A histidine on a surface helix, with tyrosines and small hydrophobic side chains for neighbors, is the most distinctive residue of this site, since its ring can both pack against a partner and form hydrogen bonds. It belongs to a HAD family phosphatase from Lachnospiraceae, whose sequence here may represent one domain of the protein.

Target sequence: MVTAVLFDMDGLMFDTEVLHYHGWKMAGKRQGFELPHDLLMRVKGSAKNIGNAMLSEAVEGFNPEVAREEKTQYVLDYIDKNGVPVKPGLEKLLQFLNERKIKCAVASSTKEELVKKFLEMTNLTKYFDTLVCGDRVTHGKPAPDIFLEAARMVGEDPTNCIVLEDSINGIQAGHAAGCHVIMVPDQIPATDELRAMTDRVIGRLDDLIDIFDEI

Starting design, a minibinder of 63 residues: QNIESQLSPKDRRAYRRLRRLAEDGQTEAAIAYAQELMRKAEQGKYGDALTIAAHLLKQQLPQ

Computed backbone of the complex, before any changes:
């Protein structure tokens, strides 16, 4: 029986992966590089150190630390002007889970300050029992640590938790944690490899309401 | 701030066309046009702000 739902943030709760993507492209161009689309898709959802290592290995001479700062500022500048774009069906799902007394946590590779900012700007903080951010765990995604910690903090067994994710690294992390993984595609399609690590693939967050009792 | 005001004049015209299709209930045409704008932006025809705006509008359409 499902007792908790563990939410990734970027590309899952908020339509912000498009912002990160363009931020990375801008930062790459500032250093004289055209960062490949497929590389950025592989980096998506990973811990900072893991993502930076992937970028350094793939693009000789690229400085991922400087680029990440510039990319993050690009995203912040956008949301300060335009607000945080919320994925369809998020609040409807959160209301359903709250009514069913299901624990909810955010589990994001993004640092806590940014996670809190987005939740406050969208008035969604009240729905979450805890936040587990990238700066709180020893081994970030694709390691399972962030989802294991989220389950522990809400007091639930990982095998009774749903992980909602859109990224390769996040799906791998949820699968490794022994959670029920449900993919909600954003920029990465549901390949056969990803489907093999998931219980279901759904198109919108609130589609989970219809299948919740089947998980 | 208004997303439209952040666009160049050329990109703004494209966005207004997309928005009119969506407002008129031409959902399939709006989706197709948003995808066309994003594809052409990859070719350098449009700026990042239009690509983001078209993506976000498309994501709110039915289906």
């Amino acid at each position: 029986m499902v007792t908790a739902v563990l939410f990734d943030m970027d590309g899952l709760m908020f339509d912000t992966e498009v912002l990160h993507y363009h931020g990375w492209k801008m930062a790459g161009k500032r250093q004289g590089f055209e960062l490949p689309h497929d590389l950025l898709m592989r980096v998506k959802g990973s811990a900072k150190n893991i993502g930076n290592a992937m970028l350094s290995e793939a693009v000789e001479g690229f400085n991922p630390e400087v680029a990440r700062e510039e990319k993050t500022q690009y995203v912040l500048d956008y949301i300060d002007k335009n607000g945080v774009p919320v994925k369809p069906g998020l609040e409807k799902l959160l209301q359903f889970l709250n009514e069913r007394k299901i624990k909810c946590a955010v589990a994001s590779s993004t640092k806590e300050e940014l996670v809190k900012k987005f939740l406050e700007m969208t008035n969604l903080t009240k729905y979450f029992d805890t936040l587990v951010c990238g700066d709180r765990v020893t081994h970030g995604k694709p390691a399972p640590d962030i989802f294991l910690e989220a389950a522990r903090m809400v007091g639930e067994d990982p095998t009774n938790c749903i992980v909602l994710e859109d990224s390769i690294n996040g799906i791998q992390a949820g699968h490794a944690a022994g959670c029920h993984v449900i993919m909600v595609p954003d920029q990465i399609p549901a390949t056969d490899e990803l489907r093999a690590m998931t219980d279901r693939v759904i198109g919108r967050l609130d589609d989970l309401i219809d299948i919740f009792d089947e998980i | 701030q208004n997303i439209e005001s952040q666009l160049s004049p050329k990109d703004r015209r494209a966005y207004r066309r997309l928005r009119r299709l969506a407002e008129d209930g031409q959902t399939e045409a709006a989706i197709a046009y948003a995808q066309e704008l994003m594809r052409k932006a990859e070719q350098g025809k449009y700026g990042d702000a239009l690509t983001i705006a078209a993506h976000l509008l498309k994501q709110q359409l039915p289906q």

Every structure and outcome described here was computed, with predicted complexes judged at their interface, and none was measured.

The histidine is the target's H22, and the binder began with helix 4 laid beside it. The binder's D48 and T51 rested on H22, while its I52 sat among the target's V18, L19, H22 and Y78. Farther along, binder H55 hydrogen-bonded to target D15 and leaned on V18, and binder L56 lay against target D15 and P85. Near the binder's N-terminus, Q1 and Q6 formed hydrogen bonds with the target's K81 and N82, respectively. Mutation names always refer to the binder, and each mutant was made from, and compared with, the current lead, initially the starting design.

The mutation Q1Y was disfavored by the calculation. In the binder's terminal loop, Q1 had made a backbone-to-backbone hydrogen bond with target K81, whereas the tyrosine only grazed K81 and N82. Binder Q6 gained some packing on K81. A backbone bond needs no particular side chain, so the bulky ring may have cost it indirectly, by changing how the terminus lay.

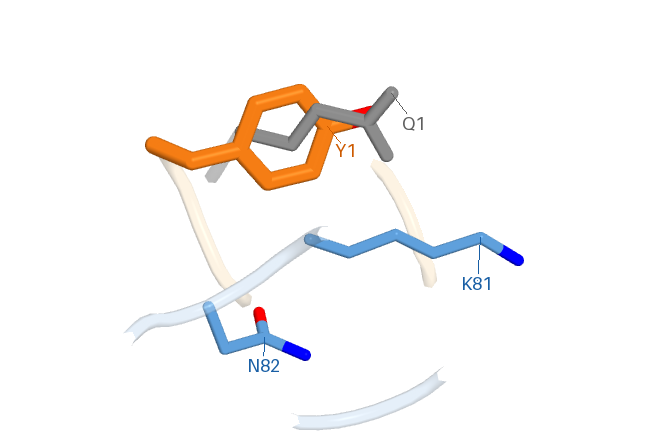
Q1Y beside target K81 and N82, with the old side chain in gray, the new one in orange and target residues in blue. Only one of the repeated predictions is pictured each time, with dashes for its possible hydrogen bonds; the text follows the consensus of the predictions, so the two can differ.

The mutant combining D48H, H55R and Q60M, all on helix 4, was a far poorer predicted binder. It could not be placed on the target with confidence, so there were no new contacts to interpret. Previously, D48 had rested on target H22, H55 had engaged D15 and V18, and Q60 had only brushed V86 and P88. Arginine might seem a natural partner for D15, but it is much longer than histidine and may not have fitted. Any of the three mutations could have been responsible.

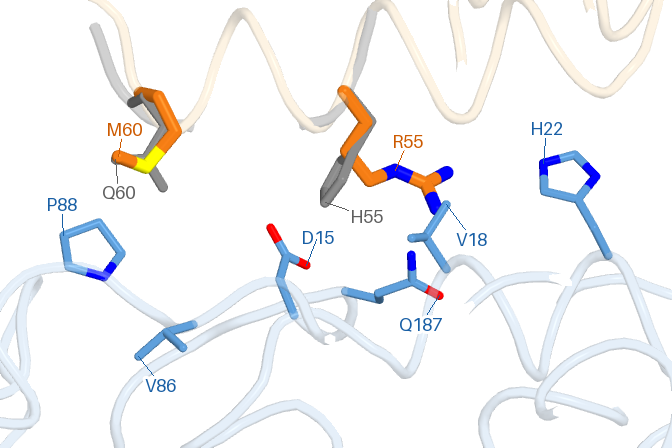
H55R and Q60M, laid onto the earlier design's pose, with target D15, V18, H22, V86 and P88.

With T51H alone, predicted binding was improved. Threonine at this helix 4 position had simply packed against target H22; histidine kept that packing and added a hydrogen bond to it. The longer side chain, with nitrogens able to donate or accept, plausibly made fuller use of the target's ring. Elsewhere, binder E42 on helix 3 began to pack on and hydrogen-bond to target Y21, and binder Q6 met K81. This mutant became the current lead.

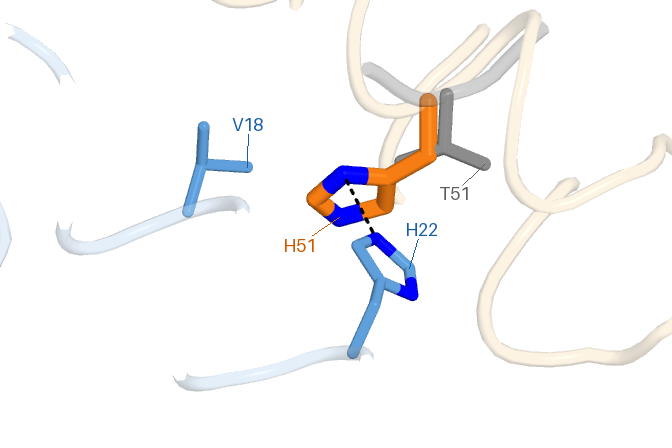
T51H with target V18 and H22.

Introducing A49L, Q59R and Q60H together left predicted binding essentially unchanged. Leucine reached target Y78, where alanine had made no lasting contact, and binder I3 settled against that ring too. Q59 had scarcely touched the target, but arginine formed salt bridges with D15 and D186 and packed on K87 and P88. H60 kept the glutamine's hydrogen bond to the backbone of target V86 and added packing on P88. Against these gains, R59 lay near the like charge of K87, and binder Q6 left K81. The gains and costs may have cancelled, and the mutations were not kept.

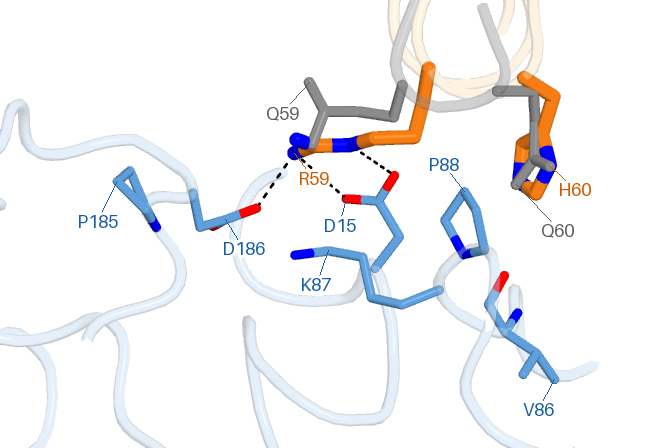
Q59R and Q60H with target D15, V86, K87, P88 and D186.

The combination of D48H, I52L and L56F was computed to be strongly unfavorable. Yet H48 still lay on target H22, L52 had the same partners as the isoleucine, and F56 added V18 to the leucine's D15 and P85. Binder Q6 lost its packing on K81, and binder Q60 its bond to the V86 backbone. These small differences hardly explained so large a drop. Altered side-chain shapes may have seated helix 4 less well, even with the same neighbors.

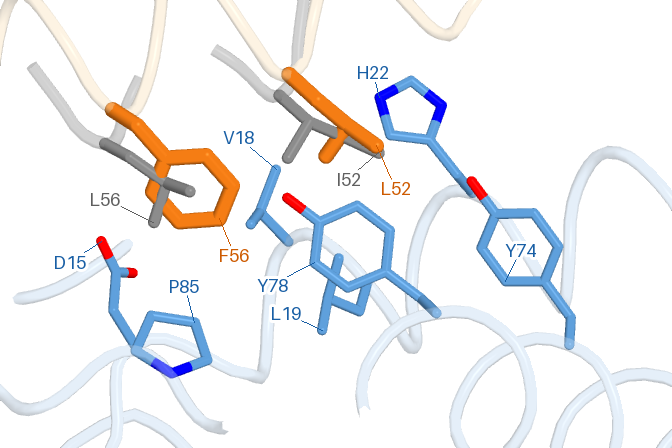
I52L and L56F among target D15, V18, L19, H22, Y78 and P85.

Predicted binding was much weaker for the mutant carrying E36D, H55Y and L61K. Positions 36, on helix 3, and 61, in the terminal loop, made no sustained target contact before or after. Tyrosine at 55 stayed on target V18 but gave up D15, hydrogen-bonding instead to D186 and its backbone. The binder shifted on the target, E42 left Y21, and Q60 lost its bond to V86. The longer ring was the likeliest cause, perhaps gaining a new partner at the price of the overall fit, although it was not tested alone.

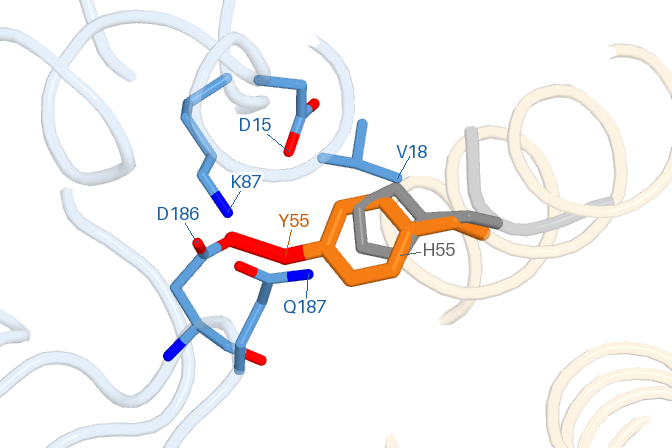
H55Y with target D15, V18, K87 and D186.

The calculation heavily disfavored the set I3L, Q6L and E42I. On helix 1, L3 packed on target Y78, which isoleucine had only skimmed, but L6 lost the glutamine's hydrogen bond to N82 and its packing on K81. I42 abandoned target Y21 for H37. Binder H51 picked up packing on V18 and Y21, while Q60 let go of V86. Hydrocarbon side chains cannot replace the hydrogen bonds of an amide or a carboxylate, and the added packing apparently did not compensate.

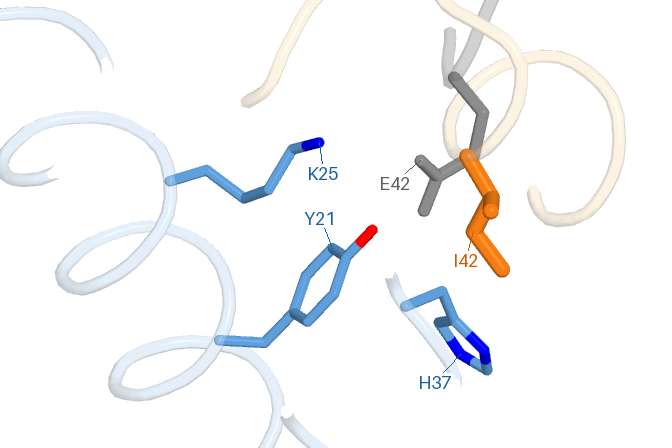
E42I with target Y21, K25 and H37.

When I3L was instead joined by E42D and D48Y, predicted binding was sharply reduced. L3 packed on target Y78 and N82, and Y48 extended the aspartate's contact with H22 to include K25. Aspartate at 42 kept the charge of glutamate but, being a methylene shorter, hardly reached target Y21 and lost the hydrogen bond. That loss may have mattered, as may the extra bulk at 48; their shares could not be separated.

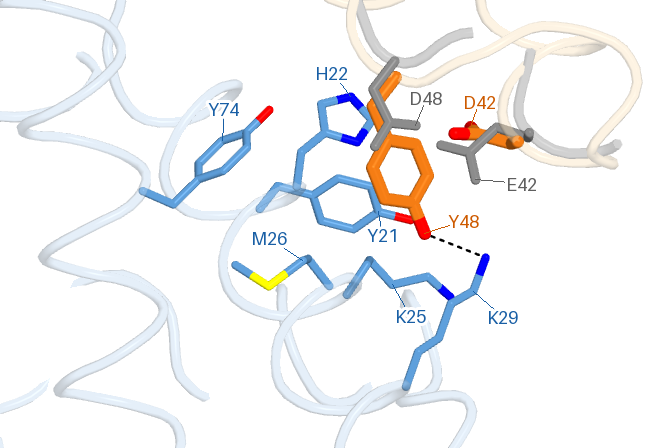
D48Y and E42D with target Y21, H22, K25 and Y74.

The single mutation I52Q gave a far poorer predicted binder, for which no reliable placement emerged. Isoleucine had occupied the middle of the interface, against target V18, L19, H22 and Y78. An amide in that largely nonpolar hollow would have to shed water with little chance of replacing its hydrogen bonds. The result suggested that the binder depended on a hydrophobic side chain here.

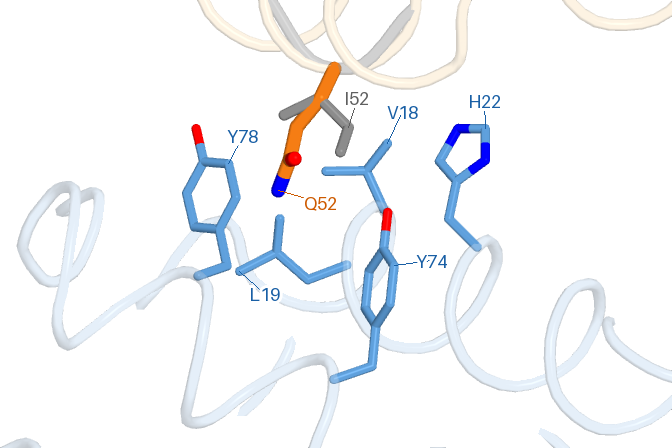
I52Q, laid onto the earlier design's pose, among target V18, L19, H22 and Y78.

The mutant with N2R, Q35E and A49L was favored by the calculation. None of the three original residues had held a contact with the target. Now R2, on helix 1, packed on target N82, and L49 packed on Y78, joined there by binder I3. E35 stayed clear of the target, and binder Q6 lost its packing on K81. Leucine suits an aromatic surface, and arginine's long stem can pack as well, so broader coverage of this side of the site was a plausible explanation. A49L had earlier appeared in a neutral combination, however, and no single mutation could be credited. All three were carried forward with T51H in the current lead.

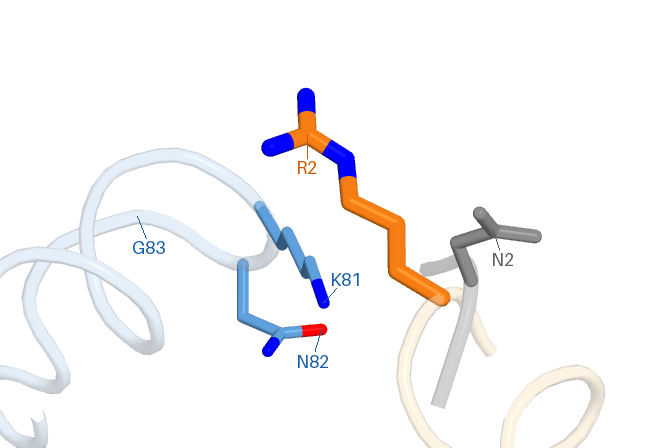
N2R with target K81, N82 and G83.

Q59R on its own made no appreciable difference to predicted binding. Where glutamine had made only glancing contact, arginine packed on target D15, K87 and P88 and formed salt bridges with D15 and D186. It again lay close to the positive K87. Repulsion from that lysine, along with the cost of removing water from charged groups, may have offset the attraction. The current lead was retained.

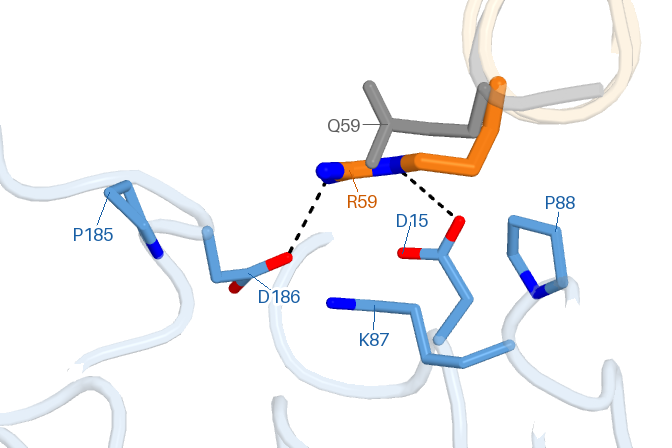
Q59R with target D15, K87, P88 and D186.

The calculation was likewise indifferent to Q43E, Q59R and Q60H together. Position 43, on helix 3, remained out of contact, and R59 had the same mixture of attractive and repulsive neighbors. H60 hydrogen-bonded to the backbone of target V86 and packed on P88, both of which Q60 only brushed in the current lead. Extra contacts with this target loop again brought no net gain, and the mutations were set aside.

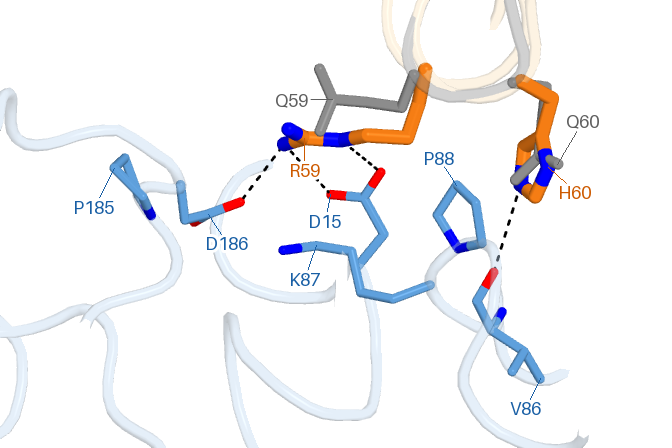
Q59R and Q60H with target D15, V86, K87, P88 and D186.

For L56R, predicted binding was drastically weaker, and the model found no dependable arrangement of the complex. Leucine had packed on target D15 and P85. Although the nearby aspartate offered an opposite charge, the result suggested that this spot called for compact, nonpolar packing and could not accommodate a long, charged side chain.

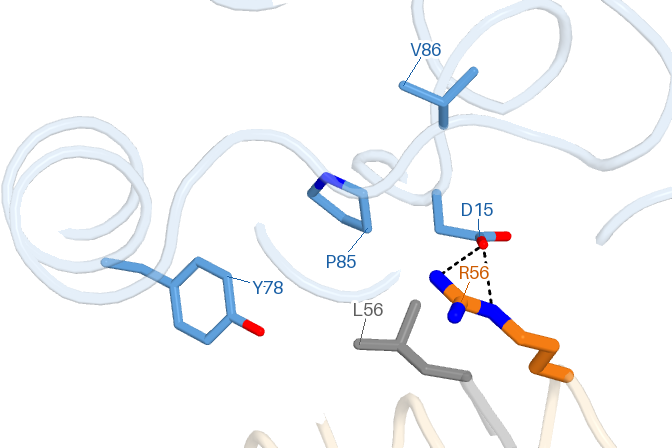
L56R, laid onto the earlier design's pose, with target D15, Y78, P85 and V86.

Together, E42M, L56S and Q59E were computed to be unfavorable. Methionine preserved the packing on target Y21 but lost the hydrogen bond. Serine left P85 and barely reached D15, on which binder H55 also stopped packing. E59 formed a salt bridge with target K87 but sat near the negative D186, mirroring arginine's conflict. The binder gained a hydrogen bond from D48 to Y74, and packing of Q6 on K81 and of H51 on V18. These evidently fell short, perhaps because serine left the leucine's space unfilled.

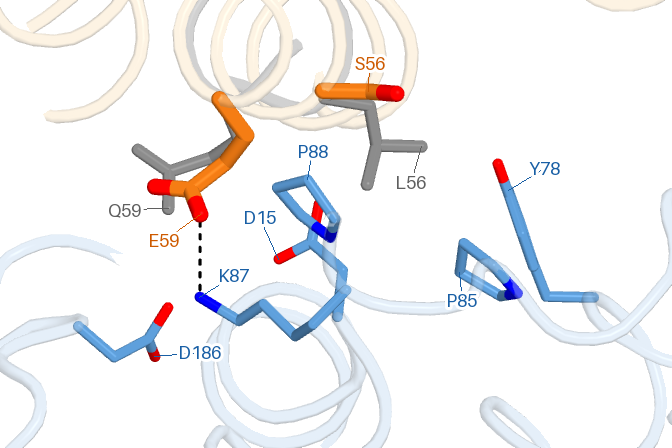
Q59E and L56S with target D15, P85, K87 and D186.

K40E was computed to be about neutral and was not adopted. Neither lysine nor glutamate at this helix 3 position kept any contact with the target, which probably explained why reversing the charge mattered so little.

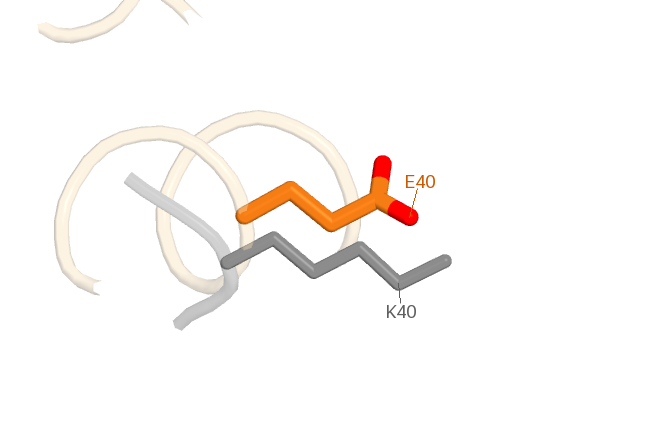
K40E, with no target residue near enough to be drawn.

Predicted binding was greatly reduced by Q6E, I52V and L56Q in combination. E6 exchanged the hydrogen bond to target N82 for a salt bridge and packing with K81. The smaller V52 still touched V18, L19 and Y78 but no longer H22. Q56 hydrogen-bonded to Y78 in place of packing on D15 and P85. Binder H55 lost its packing on D15 and bonded to D186, while Q59 bonded to K87. The new polar contacts seemed a poor trade for thinner packing at 52 and 56, though the mutations were not separated.

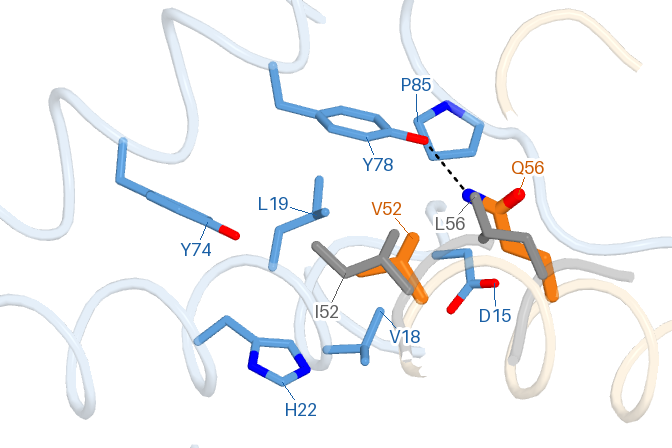
I52V and L56Q among target D15, V18, L19, H22, Y78 and P85.

The best design overall therefore carried N2R, Q35E, A49L and T51H. It was a far better predicted binder than the starting design, and its interface was modelled with confidence.

Final design: QRIESQLSPKDRRAYRRLRRLAEDGQTEAAIAYAEELMRKAEQGKYGDLLHIAAHLLKQQLPQ

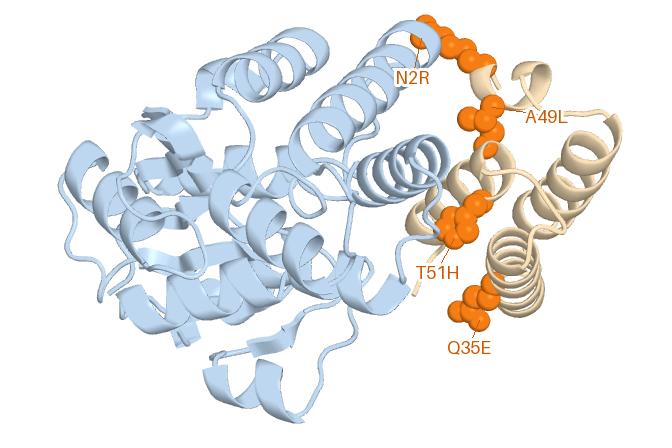
The whole final complex, with the target in pale blue, the binder in pale orange and the side chains that differ from the start as orange spheres.

For this target, the predictions favor an interface carried by helix 4, with isoleucine at 52 filling the hollow among target V18, L19, H22 and Y78, and leucine at 56 against D15 and P85. They favor histidine at 51, which both packs on and hydrogen-bonds to target H22. With support only from combined mutations, they also favor keeping binder H55 on D15 and V18, D48 on H22, E42 long enough to bond to Y21, and Q6 bonded to N82. Added packing from binder L49 and I3 on Y78, and from R2 on N82, was part of a favored combination.

The predictions argue against polar or charged replacements at 52 and 56 and against tyrosine at the N-terminus, and they give no encouragement to larger side chains at 48 or 55. They show no gain from a charge at 59, where the target presents both signs side by side, or from reversing the charge at 40, away from the interface.